# Reshaping a nanobody against a RelE/ParE family toxin

Our target was an alphaproteobacterial toxin, or possibly one domain of it, from the RelE/ParE family of type II toxin-antitoxin systems.

Target sequence: MKVRFSRQARADLAEITAVISRDNPRRAETYTDELEAACTGLSDTPEAFQVFRRRNGQEIRRRPYGNYVILYRINGRHVDILRIIHGARNYQRLFPPPA

Starting nanobody: QVQLVESGGGLVQAGGSLRLSCAASRSLSSDTSIGWYRQAPGKQRELVADIDDDGNTEYADSVKGRFTIARDNAKNTAYLQMNSLKPEDTAVYYCNAYNTLRPGPDLWGQGTQVTVSS

The two are predicted to dock like this:
């Protein structure tokens, strides 16, 4: 099963790298690699992590990693990484319930 | 070193149509998503349309129903059909491509101007 990064997830990773680089450039690089590995590791166990939200007939799941949360879905043969967000943020607003 | 070259921009009356093309200098991999962004003066660049390697599409709300993205992998080309154009669609349109399997730098074209007159 392939793991694909959405355009927004790629932007999230770049932002995380930039934030950490302000204080520790070497750790920013290694931490980004760790987050990417946590994402790609979902190819082996895509259903192992808790469903966070259901919308439009799709289940959005979350995998915590350190202070971050990986939000993803299973889309046929692929795992789509939707967002990678700091766990202290209110990421529930990014996926509101249907009106 | 894949290069992207946009074409098909120009001046058109409101209500008219244009078809933008994005030609890649080499074959795009099966793991490549292709998209169109636009940037109006003084505004941030925004995603207009995206098509992944399976043919799934995504559109900005402001263009949904009017714009259609398609790709022809045999010709290494993506197209943006823009119908029912409005003055608000005036912008520089950029082609973008990226590998969906790994984060990394995107490929960008140099852009093509679209101007919609009232």
């Amino acid at each position: 099963m392939k793991v694909r990064f959405s355009r927004q997830a790629r932007a999230d990773l770049a932002e995380i790298t930039a934030v950490i680089s302000r204080d520790n450039p070497r750790r920013a690089e290694t931490y980004t690699d760790e987050l990417e590995a946590a994402c790609t590791g979902l190819s082996d166990t895509p259903e192992a992590f808790q469903v966070f939200r259901r919308r439009n007939g799709q289940e959005i799941r979350r995998r915590p990693y350190g202070n971050y949360v990986i939000l993803y879905r299973i889309n046929g043969r692929h795992v789509d990484i939707l967002r990678i967000i700091h766990g202290a943020r209110n990421y529930q607003r990014l996926f509101p319930p249907p009106a | 070193q894949v290069q992207l070259v946009e074409s098909g921009g120009g001046l058109v009356q409101a209500g008219g149509s244009l078809r933008l093309s994005c030609a890649a200098s080499r074959s795009l991999s099966s793991d490549t998503s292709i998209g169109w962004y636009r940037q109006a003066p003084g505004k941030q660049r925004e995603l207009v349309a995206d098509i992944d390697d399976d043919g799934n599409t995504e559109y900005a709300d402001s263009v949904k129903g009017r714009f259609t993205i398609a790709r022809d992998n045999a010709k290494n080309t993506a197209y943006l059909q823009m119908n029912s154009l409005k003055p608000e669609d005036t912008a520089v349109y950029y082609c973008n491509a990226y590998n969906t399997l790994r984060p990394g730098p995107d490929l960008w074209g140099q852009g093509t101007q679209v101007t919609v007159s009232s």

The site spanned the target's first strand and following helix, roughly Lys2 to Leu13, with neighbors including Glu36, Arg73 and Leu82. Numbering here is sequential, not by an antibody scheme.

Every structure and outcome here was computed, not measured. Each mutant was built on the baseline, the best design so far. The starting nanobody had no reliable pose.

## Glycine 55 to aspartate, threonine 100 to valine, leucine 101 to serine

Predicted affinity improved, and this mutant became the baseline. In CDR3, Val100 rested against target Arg4 and made a backbone-to-backbone hydrogen bond with target Phe5, while Ser101 grazed that strand. Asp55, in CDR2, found no lasting partner. Valine suits strand pairing, but we could not credit it alone.

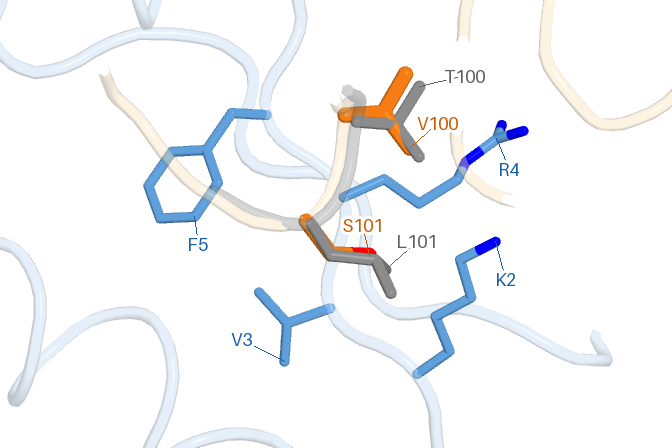
Threonine 100 to valine and leucine 101 to serine near target Lys2 to Phe5, with old side chains gray, new ones orange and target residues blue. These views use one predicted model apiece and draw its polar contacts as dashes; a bond that most other predictions lack is treated as absent in the text.

## Aspartate 31 to serine, isoleucine 34 to tryptophan, serine 101 to alanine

Here, predicted binding suffered, and the pose became uncertain. Asp31, in CDR1, had formed a salt bridge with target Lys2, while the other two made only glancing contacts. Lost charge or tryptophan's bulk could have been responsible.

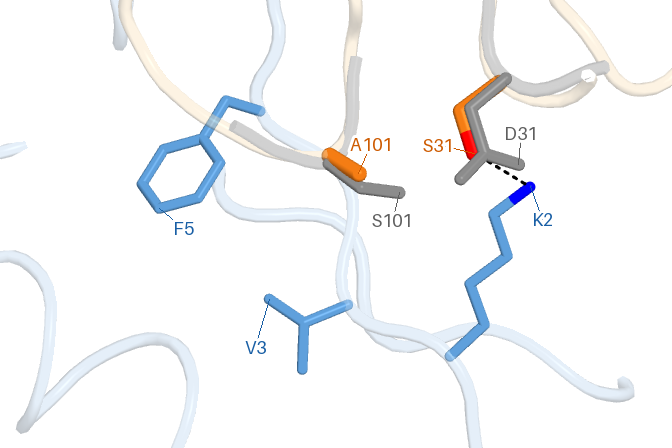
Serine 101 to alanine and aspartate 31 to serine, with target Lys2, Val3 and Phe5.

## Valine 100 to phenylalanine, proline 105 to glycine

Should the binder carry these, its affinity was expected to fall sharply. No reliable pose remained. A ring may have crowded Val100's backbone pairing, or glycine may have loosened CDR3 where Pro105 had brushed target Arg10.

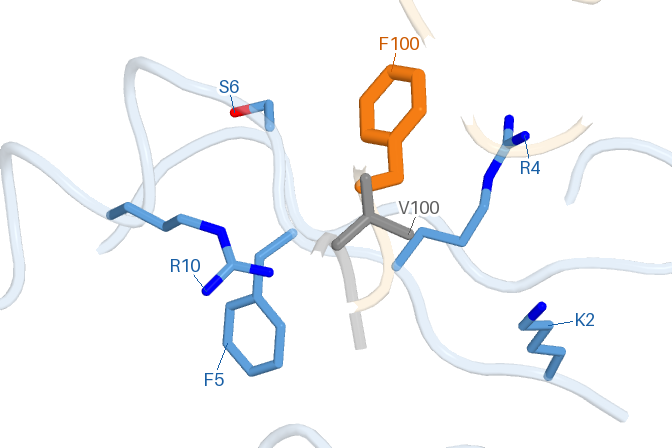
Valine 100 to phenylalanine, with target Arg4, Phe5 and Arg10.

## Aspartate 54 to glutamate, tyrosine 98 to phenylalanine, proline 103 to lysine

Under these substitutions, modeled affinity held steady, and we kept the baseline. Glu54 preserved the salt bridge to target Arg4, and Phe98 still lay against target Arg7 and Arg10. Lys103 traded proline's packing on target Phe5 and Leu13 for a salt bridge with target Asp33, perhaps an even exchange.

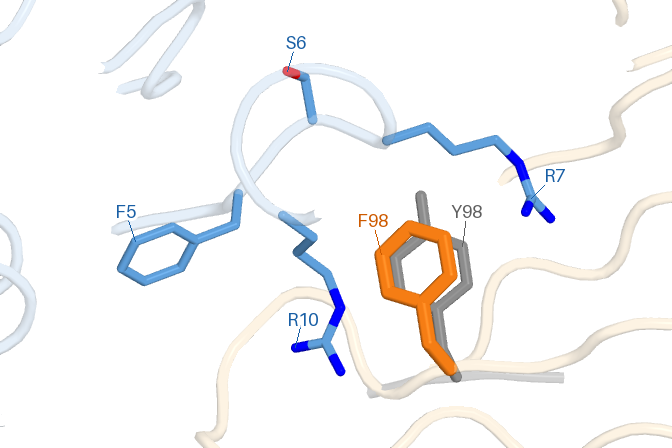
Tyrosine 98 to phenylalanine, with target Phe5, Ser6, Arg7 and Arg10.

## Aspartate 53 to threonine, tyrosine 98 to isoleucine, aspartate 106 to arginine

This binder was predicted to underperform the baseline badly, and it had no dependable pose. Asp53 had paired with target Lys2 and Arg4, and Asp106 with target Arg10. Losing both acids and Tyr98's ring, while adding positive charge, probably suited this basic surface poorly.

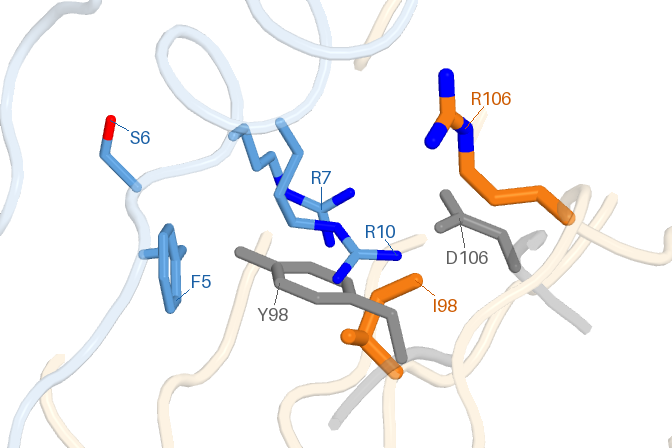
Tyrosine 98 to isoleucine and aspartate 106 to arginine, overlaid on the earlier pose near target Arg7 and Arg10.

## Tyrosine 98 to glutamate, proline 103 to tryptophan, glycine 104 to glutamine

Predicted affinity was severely compromised, and the pose was unresolved. Glutamate offered target Arg7 and Arg10 a charge but no flat face to rest on. The other substitutions enlarged a stretch where Gly104's backbone had bonded to target Arg10, so crowding was also plausible.

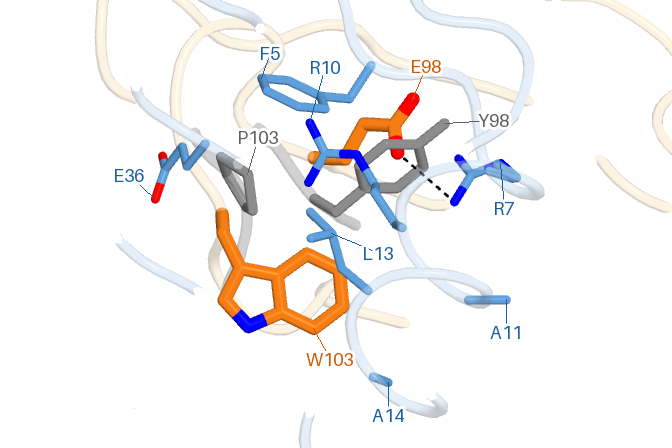
Proline 103 to tryptophan and tyrosine 98 to glutamate, with target Arg7, Arg10, Leu13 and Glu36.

## Aspartate 31 to asparagine, tyrosine 98 to leucine, arginine 102 to tyrosine

As for computed binding, it suffered greatly, with no convincing pose. The mutant gave up the charge facing target Lys2 and the ring at 98, and altered Arg102, whose backbone had bonded to target Arg10. We could not separate these effects.

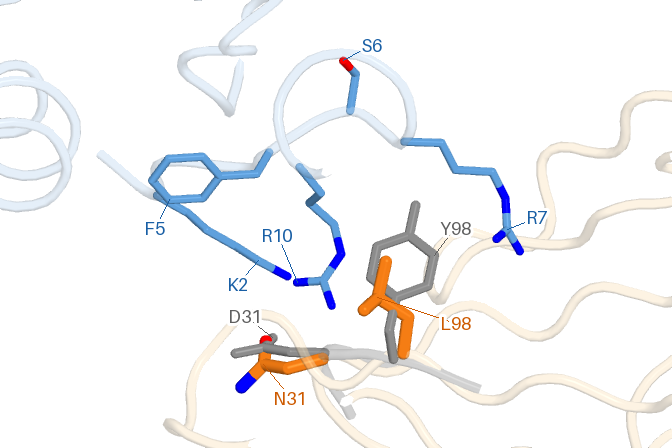
Tyrosine 98 to leucine and aspartate 31 to asparagine, overlaid on the earlier pose near target Lys2, Arg7 and Arg10.

## Arginine 102 to lysine, proline 103 to arginine

With this pair, affinity was expected to rise, and we had a new baseline. Lys102 kept the backbone bond to target Arg10. Where proline had only packed, Arg103 formed salt bridges with target Asp33 and Glu36, an acidic patch suited to its charge. Binder Tyr98 also gained a hydrogen bond to the backbone of target Phe5.

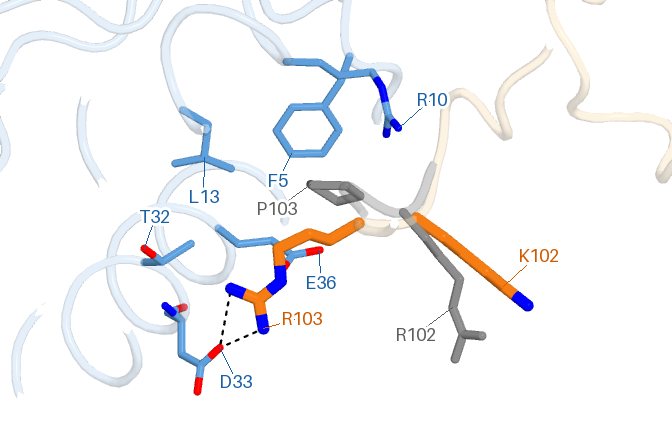
Proline 103 to arginine and arginine 102 to lysine, with target Arg10, Asp33 and Glu36.

## Aspartate 52 to leucine

Under this substitution, predicted affinity went up, and Leu52 joined the baseline. Leucine only skimmed target Arg4, where aspartate had made a salt bridge, and binder Asp53 and Asp54 lost their bridges too. Meanwhile, binder Asp31 picked up target Arg4, Asn56 bonded to target Arg73, and Asn96 to target Arg7. Perhaps thinning CDR2's crowded acids let the nanobody settle better.

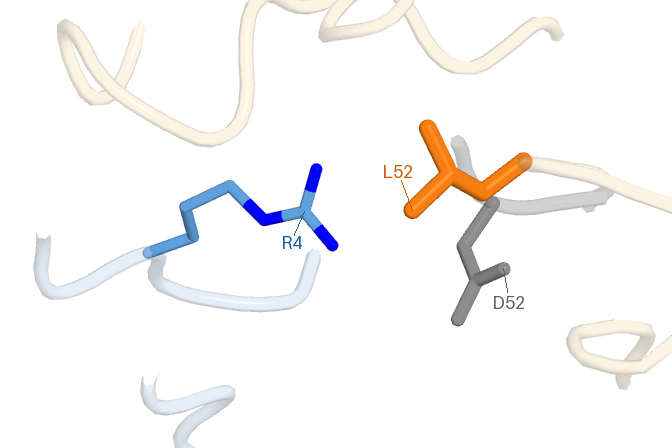
Aspartate 52 to leucine beside target Arg4, with the old binder overlaid on the new pose.

## Tyrosine 98 to glycine, serine 101 to threonine, arginine 103 to tyrosine

This mutant fell far below the baseline in the predictions and could not be placed reliably. Threonine was a modest change, but glycine erased Tyr98's packing and hydrogen bond, and Tyr103 lacked the charge for target Glu36.

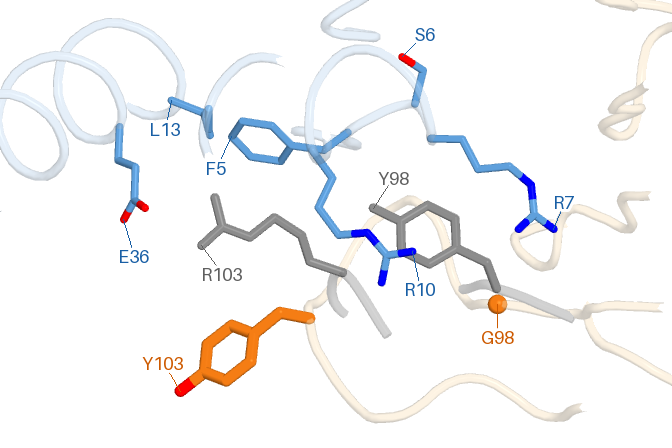
Arginine 103 to tyrosine and tyrosine 98 to glycine, overlaid on the earlier pose near target Phe5, Arg10 and Glu36.

## Aspartate 31 to glutamate, tyrosine 98 to phenylalanine, valine 100 to tyrosine

Modeled affinity was heavily compromised, leaving no trustworthy pose. Glu31 kept its charge. Phe98 had been tolerated earlier, though before Tyr98 bonded to target Phe5. A second failed aromatic at 100 suggested limited room against the target strand, without proving it.

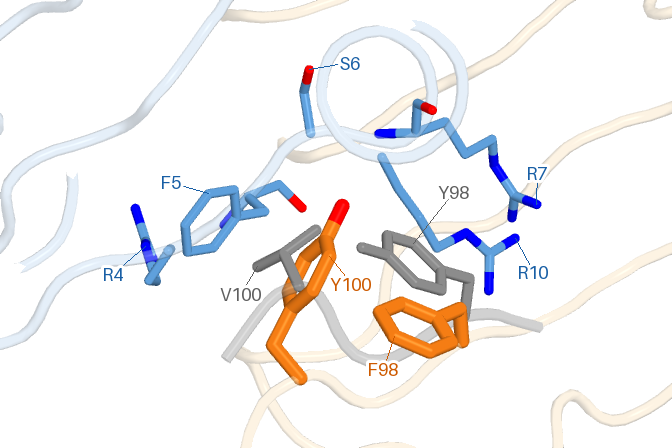
Valine 100 to tyrosine and tyrosine 98 to phenylalanine, overlaid on the earlier pose near target Arg4 to Arg7.

## Isoleucine 34 to leucine, leucine 52 to arginine, asparagine 96 to aspartate

In this case, predicted binding suffered badly, and no clear pose emerged. Arg52 may have been repelled by target Arg4. The other substitutions could have disturbed the surroundings of target Arg7, which Ile34 had brushed and Asn96 had hydrogen-bonded.

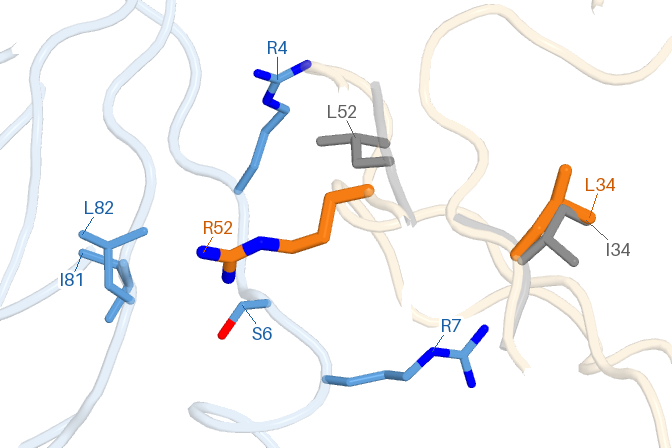
Leucine 52 to arginine and isoleucine 34 to leucine, overlaid on the earlier pose near target Arg4 and Arg7.

## Tyrosine 98 to leucine

With only this change, affinity was expected to fall steeply, and the pose became unreliable. That isolated Tyr98's importance. Leucine could not bond to the backbone of target Phe5, and presumably covered target Ser6, Arg7 and Arg10 less well than a ring.

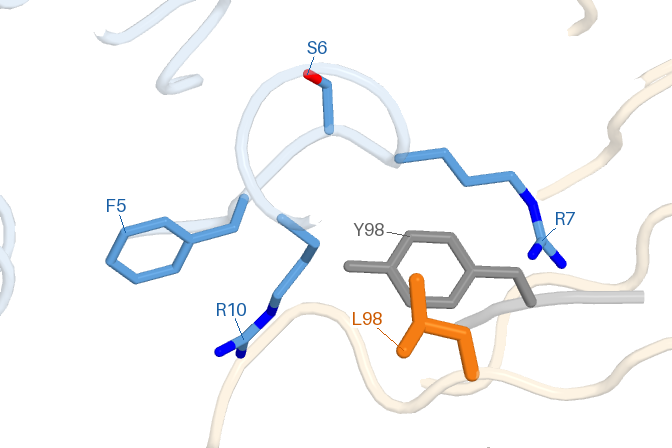
Tyrosine 98 to leucine, with target Phe5, Ser6, Arg7 and Arg10.

## Glycine 35 to serine

Under this CDR1 substitution, computed affinity went far down. Serine packed and hydrogen-bonded against target Arg7, which glycine had only grazed, and new salt bridges appeared elsewhere. However, binder Asn56 lost its bond to target Arg73, and Asn96 its backbone bond to target Arg7. The contacts did not explain so large a drop.

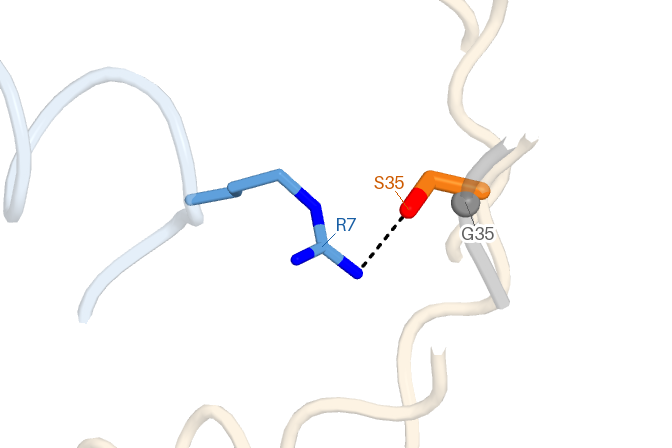
Glycine 35 to serine, with target Arg7.

## Asparagine 56 to phenylalanine, tyrosine 98 to leucine

This binder was predicted to underperform the baseline. Phe56 exchanged the bond to target Arg73 for packing on target Ser6 and Leu82. Leu98 touched target Arg7 and Arg10 but lost the bond to Phe5. Since leucine alone had done worse, Phe56 seemed to compensate partly.

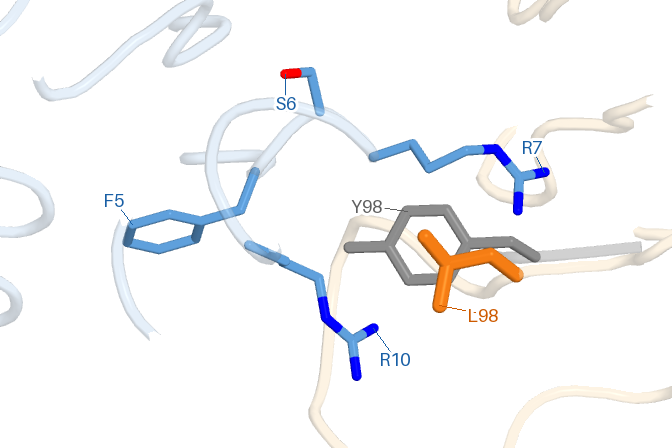
Tyrosine 98 to leucine, again with target Phe5, Ser6, Arg7 and Arg10.

## Asparagine 56 to phenylalanine, glutamate 58 to methionine, asparagine 99 to aspartate

Predicted affinity improved, and these substitutions were kept. Phe56 again covered target Ser6 and Leu82, now with Tyr98 intact. Met58 packed against target Gln8, which glutamate had scarcely reached, while position 99 still had no stable partner. Binder Asp53 also bridged to target Arg73. Added nonpolar contact plausibly helped.

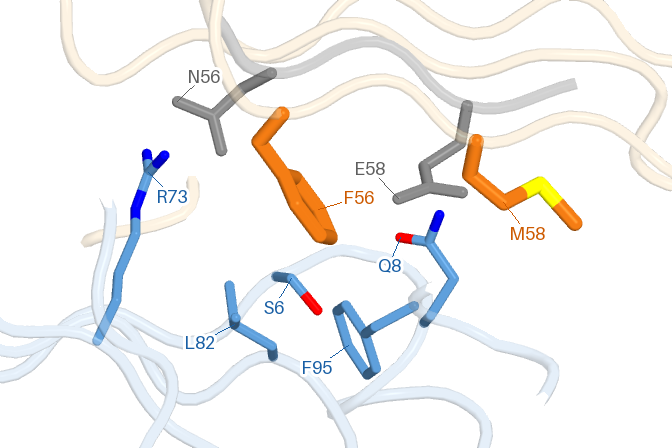
Asparagine 56 to phenylalanine and glutamate 58 to methionine, with target Ser6, Gln8, Arg73 and Leu82.

## What this target wanted

That last mutant was the best overall, predicted to bind far better than the start, with moderate confidence in its interface.

Final nanobody: QVQLVESGGGLVQAGGSLRLSCAASRSLSSDTSIGWYRQAPGKQRELVADILDDDFTMYADSVKGRFTIARDNAKNTAYLQMNSLKPEDTAVYYCNAYDVSKRGPDLWGQGTQVTVSS

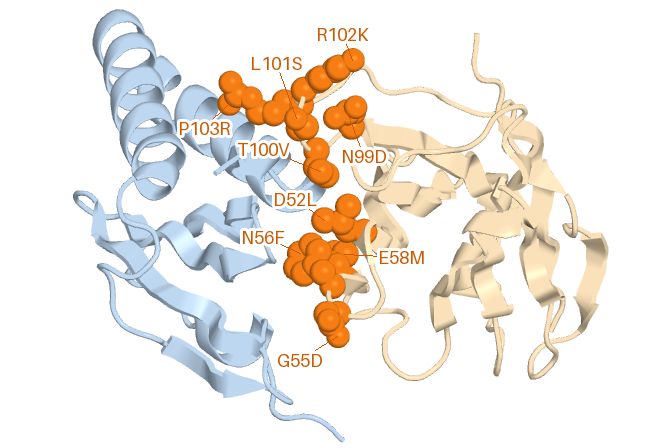
The final complex, with the target pale blue, the binder pale orange and changed side chains as orange spheres.

The predictions favored a CDR3 laid along the target's first strand, with compact Val100 pairing with the backbone of target Phe5 and Tyr98 offering both a ring and a hydrogen bond.

They favored well-placed charges: binder Asp31 for target Lys2 and Arg4, Asp53 for Arg73, Asp106 for Arg10, and Arg103 for Glu36. Target Arg7 sat among binder Ser33, Tyr37, Leu47, Asp50 and Asn96. In CDR2, they preferred leucine to an acid at 52, along with nonpolar side chains at 56 and 58.

They most clearly disfavored leucine at 98 and serine in place of Gly35. Aromatics at 100 or 103, and positive charges facing the target's arginines, also looked best avoided, though those were tested only in combinations.